Side-chain changes in a minibinder against a bacterial Fido domain-containing protein

The starting design was a 64-residue minibinder that rested two helices against its target, a bacterial Fido domain-containing protein. All structures and binding outcomes described here were computed, and none was measured in the laboratory.

Target sequence: MIDETQPLGVTNHEDISGLKQPQLTTRGARNAAELENITRAYLKYVFKPTRKKIQGDWITDKFIRDVHLNMFGDIWDWAGKYRTDSRNIGIDYHLIPEQIGVLCGDFKYWNSPHSSMPVLEVAARLQNRLTRIHPFANGNGRHARLITDIYLKSKNHRLPKWPQIQLMEQGNRIRNQYIEAMKKADQENYAPLIQFIDNFVGNEKEGTT

Starting design: SLREDVLEFVKDYIEAYENSEDKEAVYEDFRERLEYLHSFTKNFGNDKMAKFVRGLRRILFGEN

Here is the predicted structure of the unmutated complex.
Amino acid sequence: MIDETQPLGVTNHEDISGLKQPQLTTRGARNAAELENITRAYLKYVFKPTRKKIQGDWITDKFIRDVHLNMFGDIWDWAGKYRTDSRNIGIDYHLIPEQIGVLCGDFKYWNSPHSSMPVLEVAARLQNRLTRIHPFANGNGRHARLITDIYLKSKNHRLPKWPQIQLMEQGNRIRNQYIEAMKKADQENYAPLIQFIDNFVGNEKEGTT
Amino acid sequence: SLREDVLEFVKDYIEAYENSEDKEAVYEDFRERLEYLHSFTKNFGNDKMAKFVRGLRRILFGEN
């Protein structure tokens, strides 16, 4: 289950013992620093011009951890490290390395010539599985969405313009749709999450409303 | 700084454009990625960076 109620507490209302920049004394300052770090991660993984195709089983345990490190590592010492504590959401932390390995193996199949799974379904499955595993101390939702974007880029698919602020606001209609889509995906029904992603991909209008 | 990182991204694309055998493909890829970066900064609420990227879109592509 996705419980992104933690995003409303974008890290500063719980535990800041892992903070690497002690001058960031307010929640707003920490949120702003995170946004800059995440933007640099997007520049690295999504926007950088590259001629090298991403092929095979490139979503690996190391890749998953490295993406998280690049998103949060300027700010937090827990970046890029799987959590080692129990949470009210996610799997037992002892199982995280194994279940990430299972996800990586599933991706290898989904991304192979032997699979006809549609691109948006692979994206939805990746995002749902990472959210269910909940492998990091924080930032799991934003991380899962960046992994999704990297995958979609590798397929030359248009990227969703994620409504990040609305996804973090309690009571927001778009956030509620996302949570319900994740609940359906938890039950192996990916259609609502696929539709959610697709709604934010196709933004071009032909001059009619 | 983040601005310097974005300018490095722009520099990388200008070099790719200048060295490409298919300049139109590089140009359109660059336009699309800069548009997405602009949308991303707006959707995260990073107003200062959104204005900076909007300015780059105007300078490089004549866009708003």

Target residues are labelled as such throughout, and all others belong to the binder. On the first helix, Leu2 lay against target Glu36, Thr39 and Arg40, and Asp5 formed a salt bridge with that arginine. Phe9 met target Leu43 and Phe47, while Asp12 and Tyr13 rested on target Pro49. On the second helix, Glu35 paired with target Lys161, Tyr36 and Leu37 shared target Phe47, and Phe40 and Phe44 covered a helical surface that included target Leu35 and Tyr42.

The first step was Y13W, and it gave a large predicted gain in affinity. Tyrosine had contacted only target Pro49, whereas tryptophan spread across target Phe47, Lys48 and Pro49 and hydrogen-bonded to the backbone of target Phe47. The indole probably suited this loop by offering both a broad face and a hydrogen-bond donor. This variant became the current lead, the design on which later steps were built and judged until another replaced it.

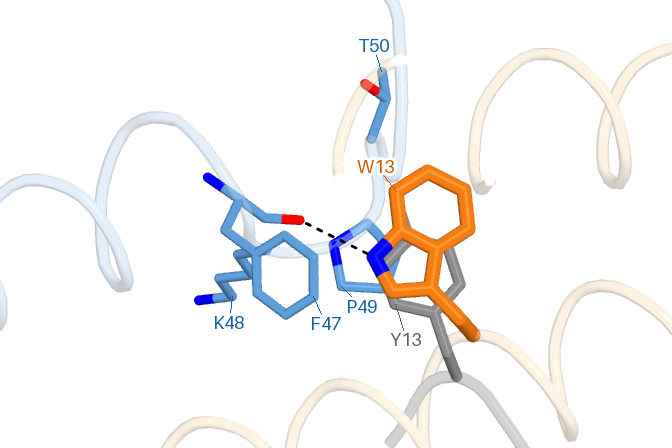
Y13W, with the old side chain in gray, the new one in orange, and target Phe47, Lys48, Pro49 and Thr50 in blue. The close-ups each come from a single predicted structure, whose polar contacts are dashed; a bond that most other predictions lack is treated as absent in the text.

Grafting R33T onto the current lead left its modelled grip about the same. Arginine had hydrogen-bonded to target Thr50 and the backbone of target Val46 and Lys48, but sat near the like charge of target Lys153. Threonine kept only the contact with target Phe47, and the binder shifted. Relief from repulsion may have offset the lost bonds. The lead stayed as it was.

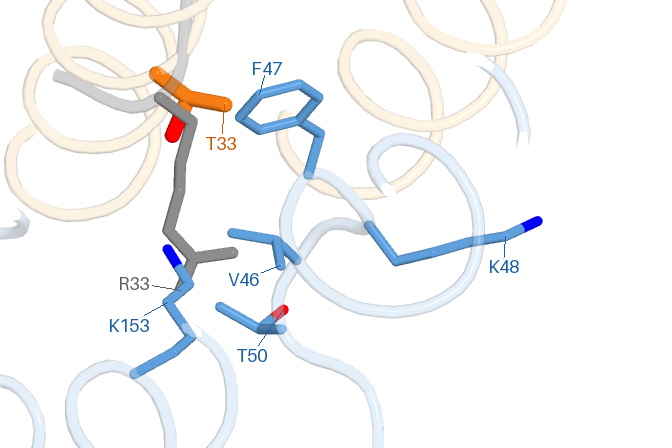
R33T beside target Val46, Phe47, Lys48, Thr50 and Lys153.

When E35R and Y36K were introduced, the predicted complex was far weaker. Glu35 had paired with target Lys161, while Tyr36 had lain against target Tyr42, Val46 and the loop from Leu159 to Lys161. The variant could not be placed reliably, so its contacts were unknown, though adding positive charges near a target lysine was a plausible liability.

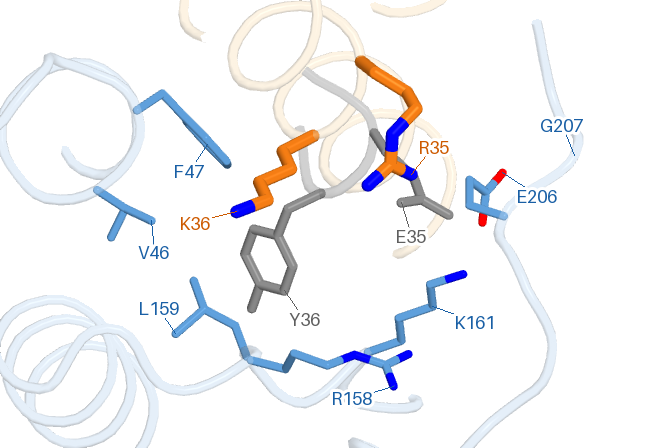
E35R and Y36K near target Phe47, Arg158, Leu159 and Lys161.

The next step, F40Q, brought a large loss in predicted affinity. Phenylalanine had pressed against target Thr39 and Tyr42, but glutamine only grazed that tyrosine and the loop around target Trp162. Since this mutation came alone, it suggested that position 40 needed nonpolar packing that an amide could not supply.

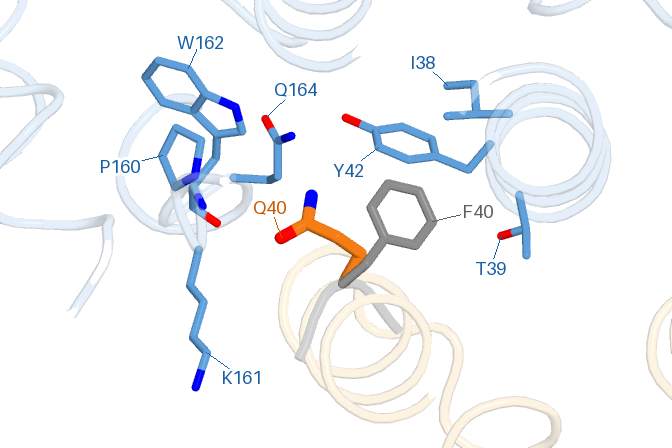
F40Q among target Thr39, Tyr42, Pro160, Trp162 and Gln164.

Adding V6F and W13I greatly loosened the modelled grip. Phe6 touched target Leu43 just as valine had, but Ile13 made no lasting contact, giving up the tryptophan's packing and its bond to the backbone of target Phe47. That loss seemed the likelier cause, although the extra bulk at position 6 was not tested separately.

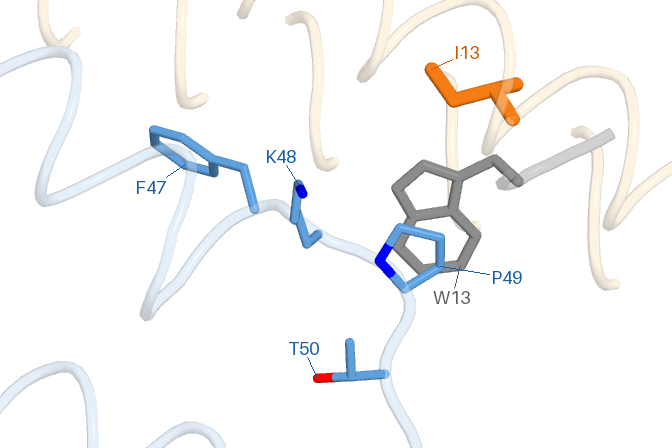
W13I beside target Phe47, Lys48, Pro49 and Thr50.

With F40T and F44Q, the computed complex was much weaker. The two rings had covered target Leu35, Ile38, Thr39 and Tyr42, with Phe44 also reaching target Arg142 and Gln164. No dependable binding arrangement emerged for the variant. Smaller, polar side chains presumably matched this largely hydrophobic surface poorly.

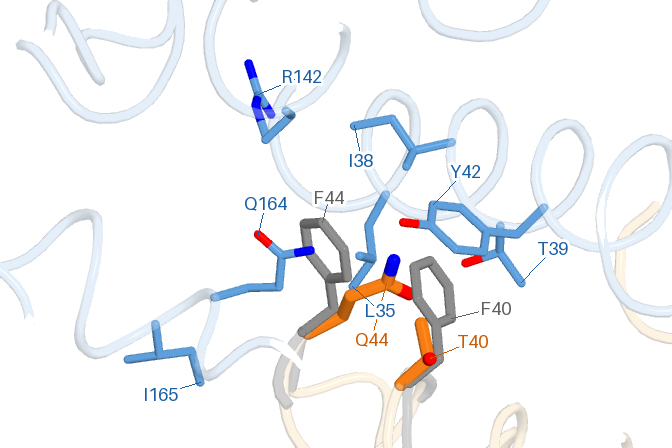
F40T and F44Q, laid onto the current lead's pose, with target Leu35, Ile38, Thr39, Tyr42 and Gln164.

For D12Y with L34I, the prediction was a steep drop in affinity. Tyr12 rested on target Pro49 as aspartate had. Ile34 lost the leucine's contact with target Phe47, and Phe30 came away from the same ring. Isoleucine branches closer to the backbone and may have disturbed the local packing, but the two mutations' effects could not be separated.

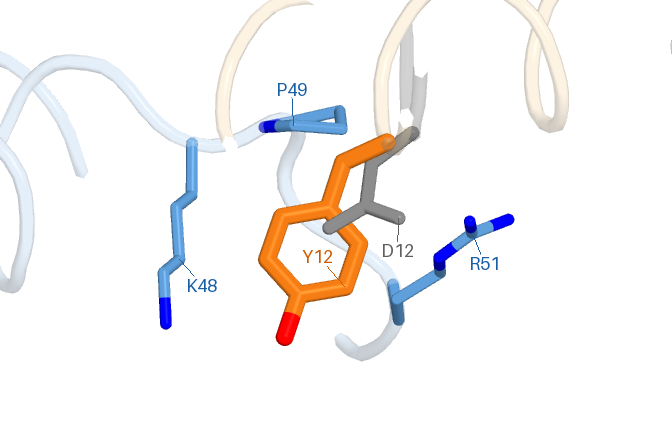
D12Y near target Lys48, Pro49 and Arg51.

Placing V10H and E35R on the current lead sharply weakened its predicted hold. His10 lost the valine's contact with target Phe47, and Arg35 traded the salt bridge to target Lys161 for a glancing contact with target Glu206. Either the added polarity at position 10 or the charge reversal could have been responsible.

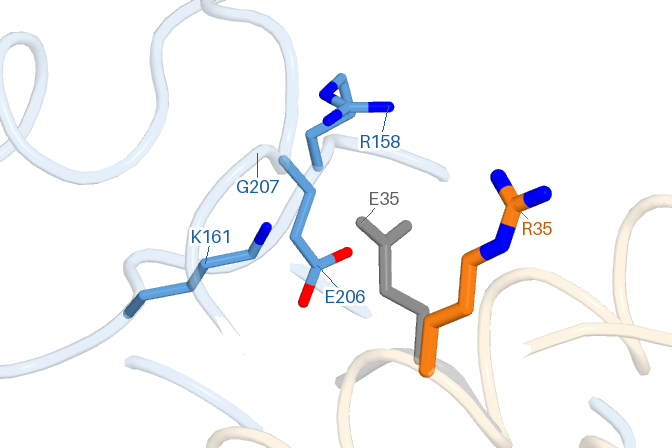
E35R near target Arg158, Lys161, Glu206 and Gly207.

When R33T was introduced together with N46M, the modelled complex was tighter. Thr33 again touched only target Phe47. Met46, in a binder loop, lay on target Leu35 as asparagine had, but offered that leucine a flexible, nonpolar partner. Because R33T alone had made little difference, the gain probably depended on the methionine, by itself or in combination. Both mutations joined Y13W in the current lead.

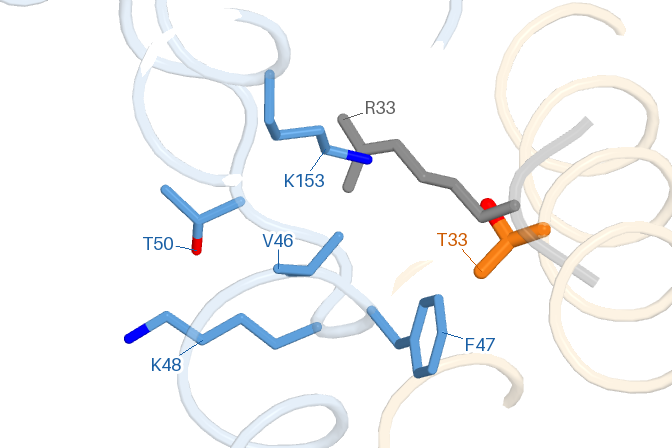
R33T with target Val46, Phe47, Lys48, Thr50 and Lys153.

W13K with F40M made no real difference to predicted affinity. Lys13 kept the hydrogen bond to the backbone of target Phe47 but lost the packing on target Lys48 and Pro49. Met40 preserved the phenylalanine's contacts with target Thr39, Tyr42 and Phe47, suggesting that a ring was not essential there. Opposing effects might have cancelled, and neither mutation was kept.

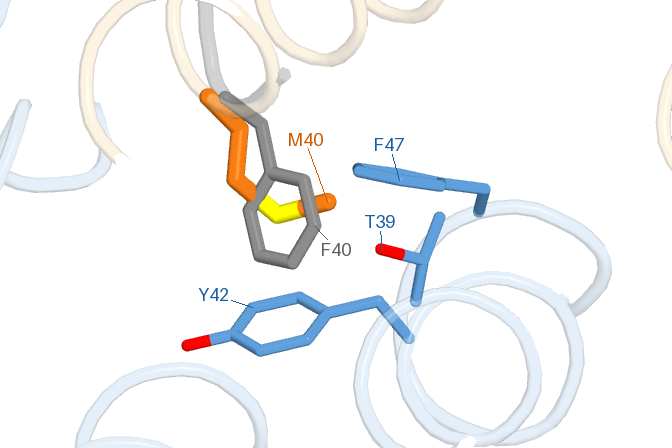
F40M against target Thr39, Tyr42 and Phe47.

Grafting on A16L and F44H left the computed grip essentially unchanged. Leu16 met target Pro49 as alanine had, and His44 retained the contacts with target Leu35 and Gln164, perhaps because it too presented a flat ring. Asn43 lost its backbone hydrogen bond with target Ile165. The current lead stood.

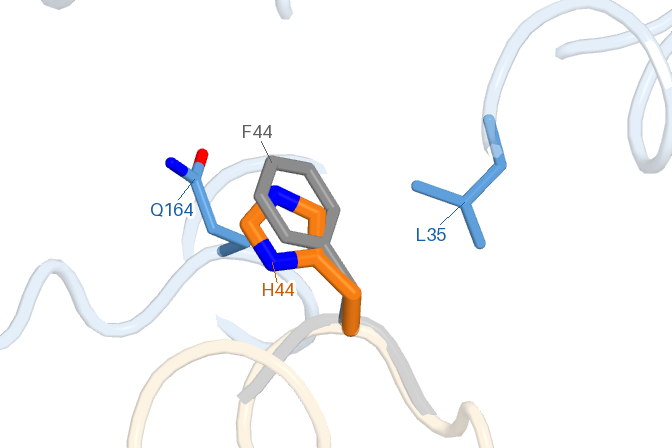
F44H beside target Leu35 and Gln164.

With Y36W in place, the predicted complex was weaker. Tyrosine had touched target Phe47, Leu159, Pro160 and Lys161 and bonded to the proline's backbone. Tryptophan moved that bond to target Leu159 and reached target Tyr42, but let go of target Pro160 and Lys161. The larger ring apparently fitted less comfortably along this loop.

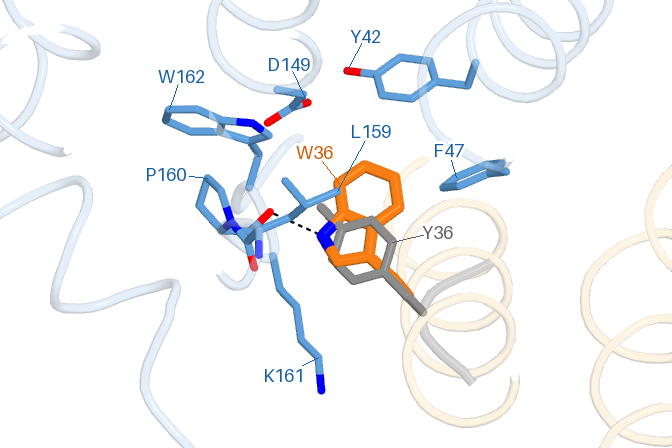
Y36W among target Tyr42, Phe47, Leu159, Pro160 and Lys161.

The step to T33G produced a loss in expected affinity. Threonine had sat against target Phe47, which glycine scarcely reached. Removing the side chain probably cost useful packing, and glycine's flexibility may also have made the second helix less stable.

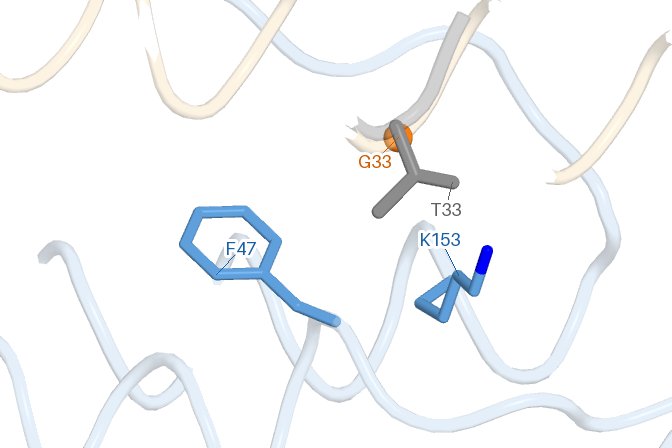
T33G near target Phe47 and Lys153.

Adding L2W and Y36T loosened the modelled grip. Trp2 only brushed target Glu36, where leucine had covered both it and target Thr39. Thr36 kept target Phe47 but left the loop from target Leu159 to Lys161, and the salt bridge made by Glu35 disappeared too. With losses at both sites, neither mutation could be singled out.

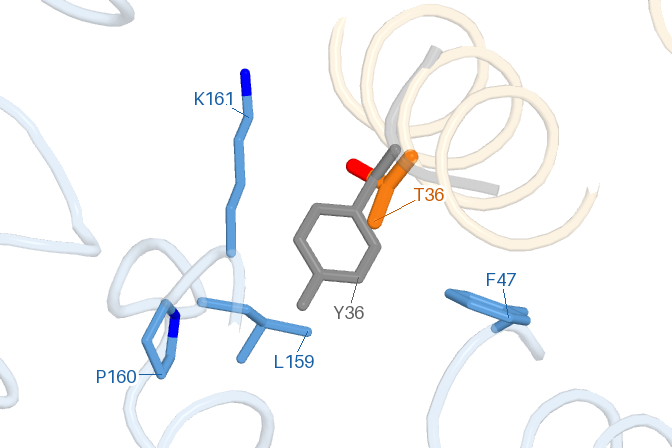
Y36T with target Phe47, Leu159, Pro160 and Lys161.

When Y36N and F40L were introduced, the computed complex was tighter. Asn36 retained only target Phe47, while Leu40 held target Tyr42 and Phe47 but no longer target Thr39. Elsewhere, Leu37 gained contact with target Leu43, Asn43 with target Gln164, and Phe44 with target Ile38. The smaller side chains may together have let the helix settle more snugly. Both were carried into the current lead.

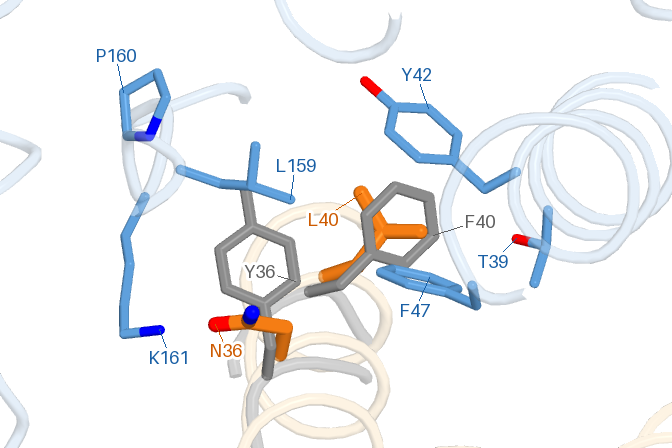
Y36N and F40L among target Thr39, Tyr42, Phe47, Leu159, Pro160 and Lys161.

For W13I with S39W, the predicted outcome was a loss in affinity. Ile13 touched target Pro49 but lacked the tryptophan's backbone bond and its contact with target Lys48, while Asp12 and Ala16 slipped off the proline. Trp39 added target Trp162 to the serine's contact with target Lys161, which seemingly did not make up for the losses along the first helix.

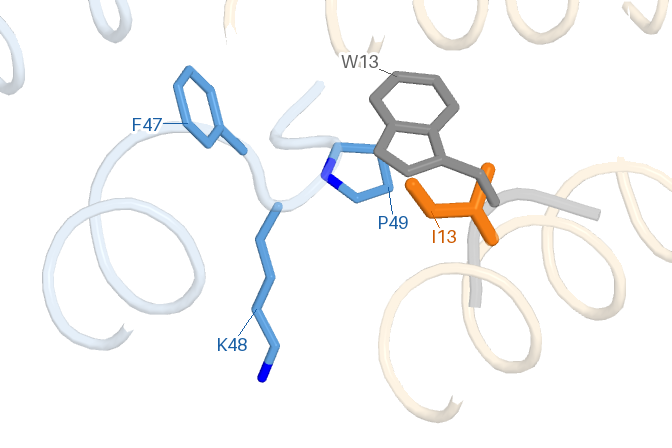
W13I beside target Phe47, Lys48 and Pro49.

Placing E35D on the current lead left its expected hold about the same. The shorter aspartate still formed the salt bridge with target Lys161, although it lay near the like charge of target Glu204. Either acid appeared able to serve, and the lead kept its glutamate.

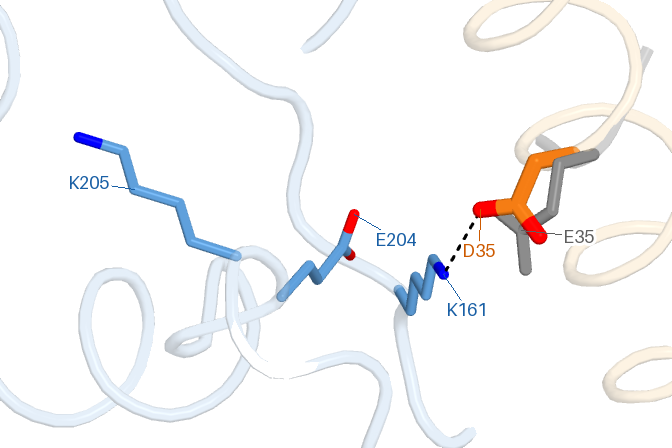
E35D near target Lys161, Glu204 and Lys205.

With W13K and L37S, the predicted complex was far weaker. Trp13 had held the loop around target Lys48, and Leu37 had bridged target Leu43 and Phe47. The variant's placement was too uncertain to read contacts from. As W13K had been tolerated alongside F40M, suspicion fell more on the small, polar serine, though the backgrounds differed and L37S was never tried alone.

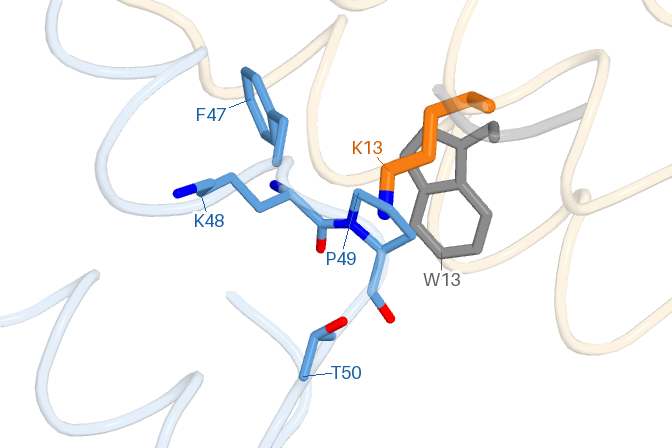
W13K, laid onto the current lead's pose, with target Phe47, Lys48, Pro49 and Thr50.

The best-ranked design of the series carried Y13W, R33T, Y36N, F40L and N46M. It was predicted to bind far better than the start, and its interface was modelled with confidence.

Final design: SLREDVLEFVKDWIEAYENSEDKEAVYEDFRETLENLHSLTKNFGMDKMAKFVRGLRRILFGEN

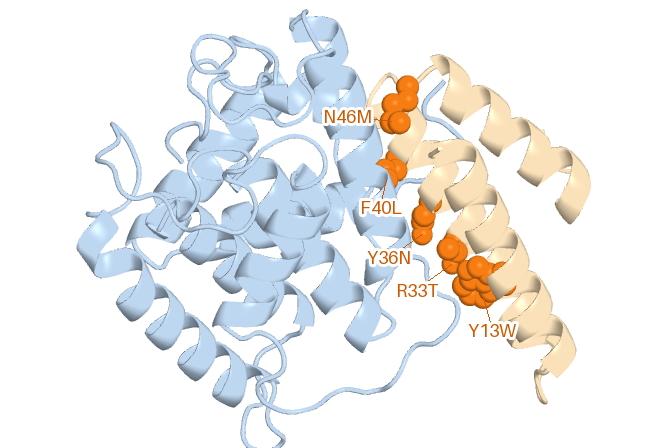
The whole final complex, with the target in pale blue, the binder in pale orange, and the side chains that differ from the start as orange spheres.

Overall, the predictions favored a binder that surrounded target Phe47, here with Phe9, Thr33, Asn36, Leu37 and Leu40. Tryptophan at position 13 gave the clearest individual benefit, combining a bond to the target backbone with packing on target Lys48 and Pro49. Position 40 suited a nonpolar side chain, with leucine faring best when paired with asparagine at 36. A ring at 44 and methionine at 46 suited the surface around target Leu35, while acids at 5 and 35 complemented target Arg40 and Lys161.

The predictions disfavored glutamine at 40, glycine at 33 and tryptophan at 36, each tested alone. Paired mutations argued less directly against isoleucine at 13, arginine at 35 and serine at 37. Added bulk was no general remedy: the favored designs kept the hydrophobic surface covered, with a large side chain at 13 and more modest ones along the middle of the second helix.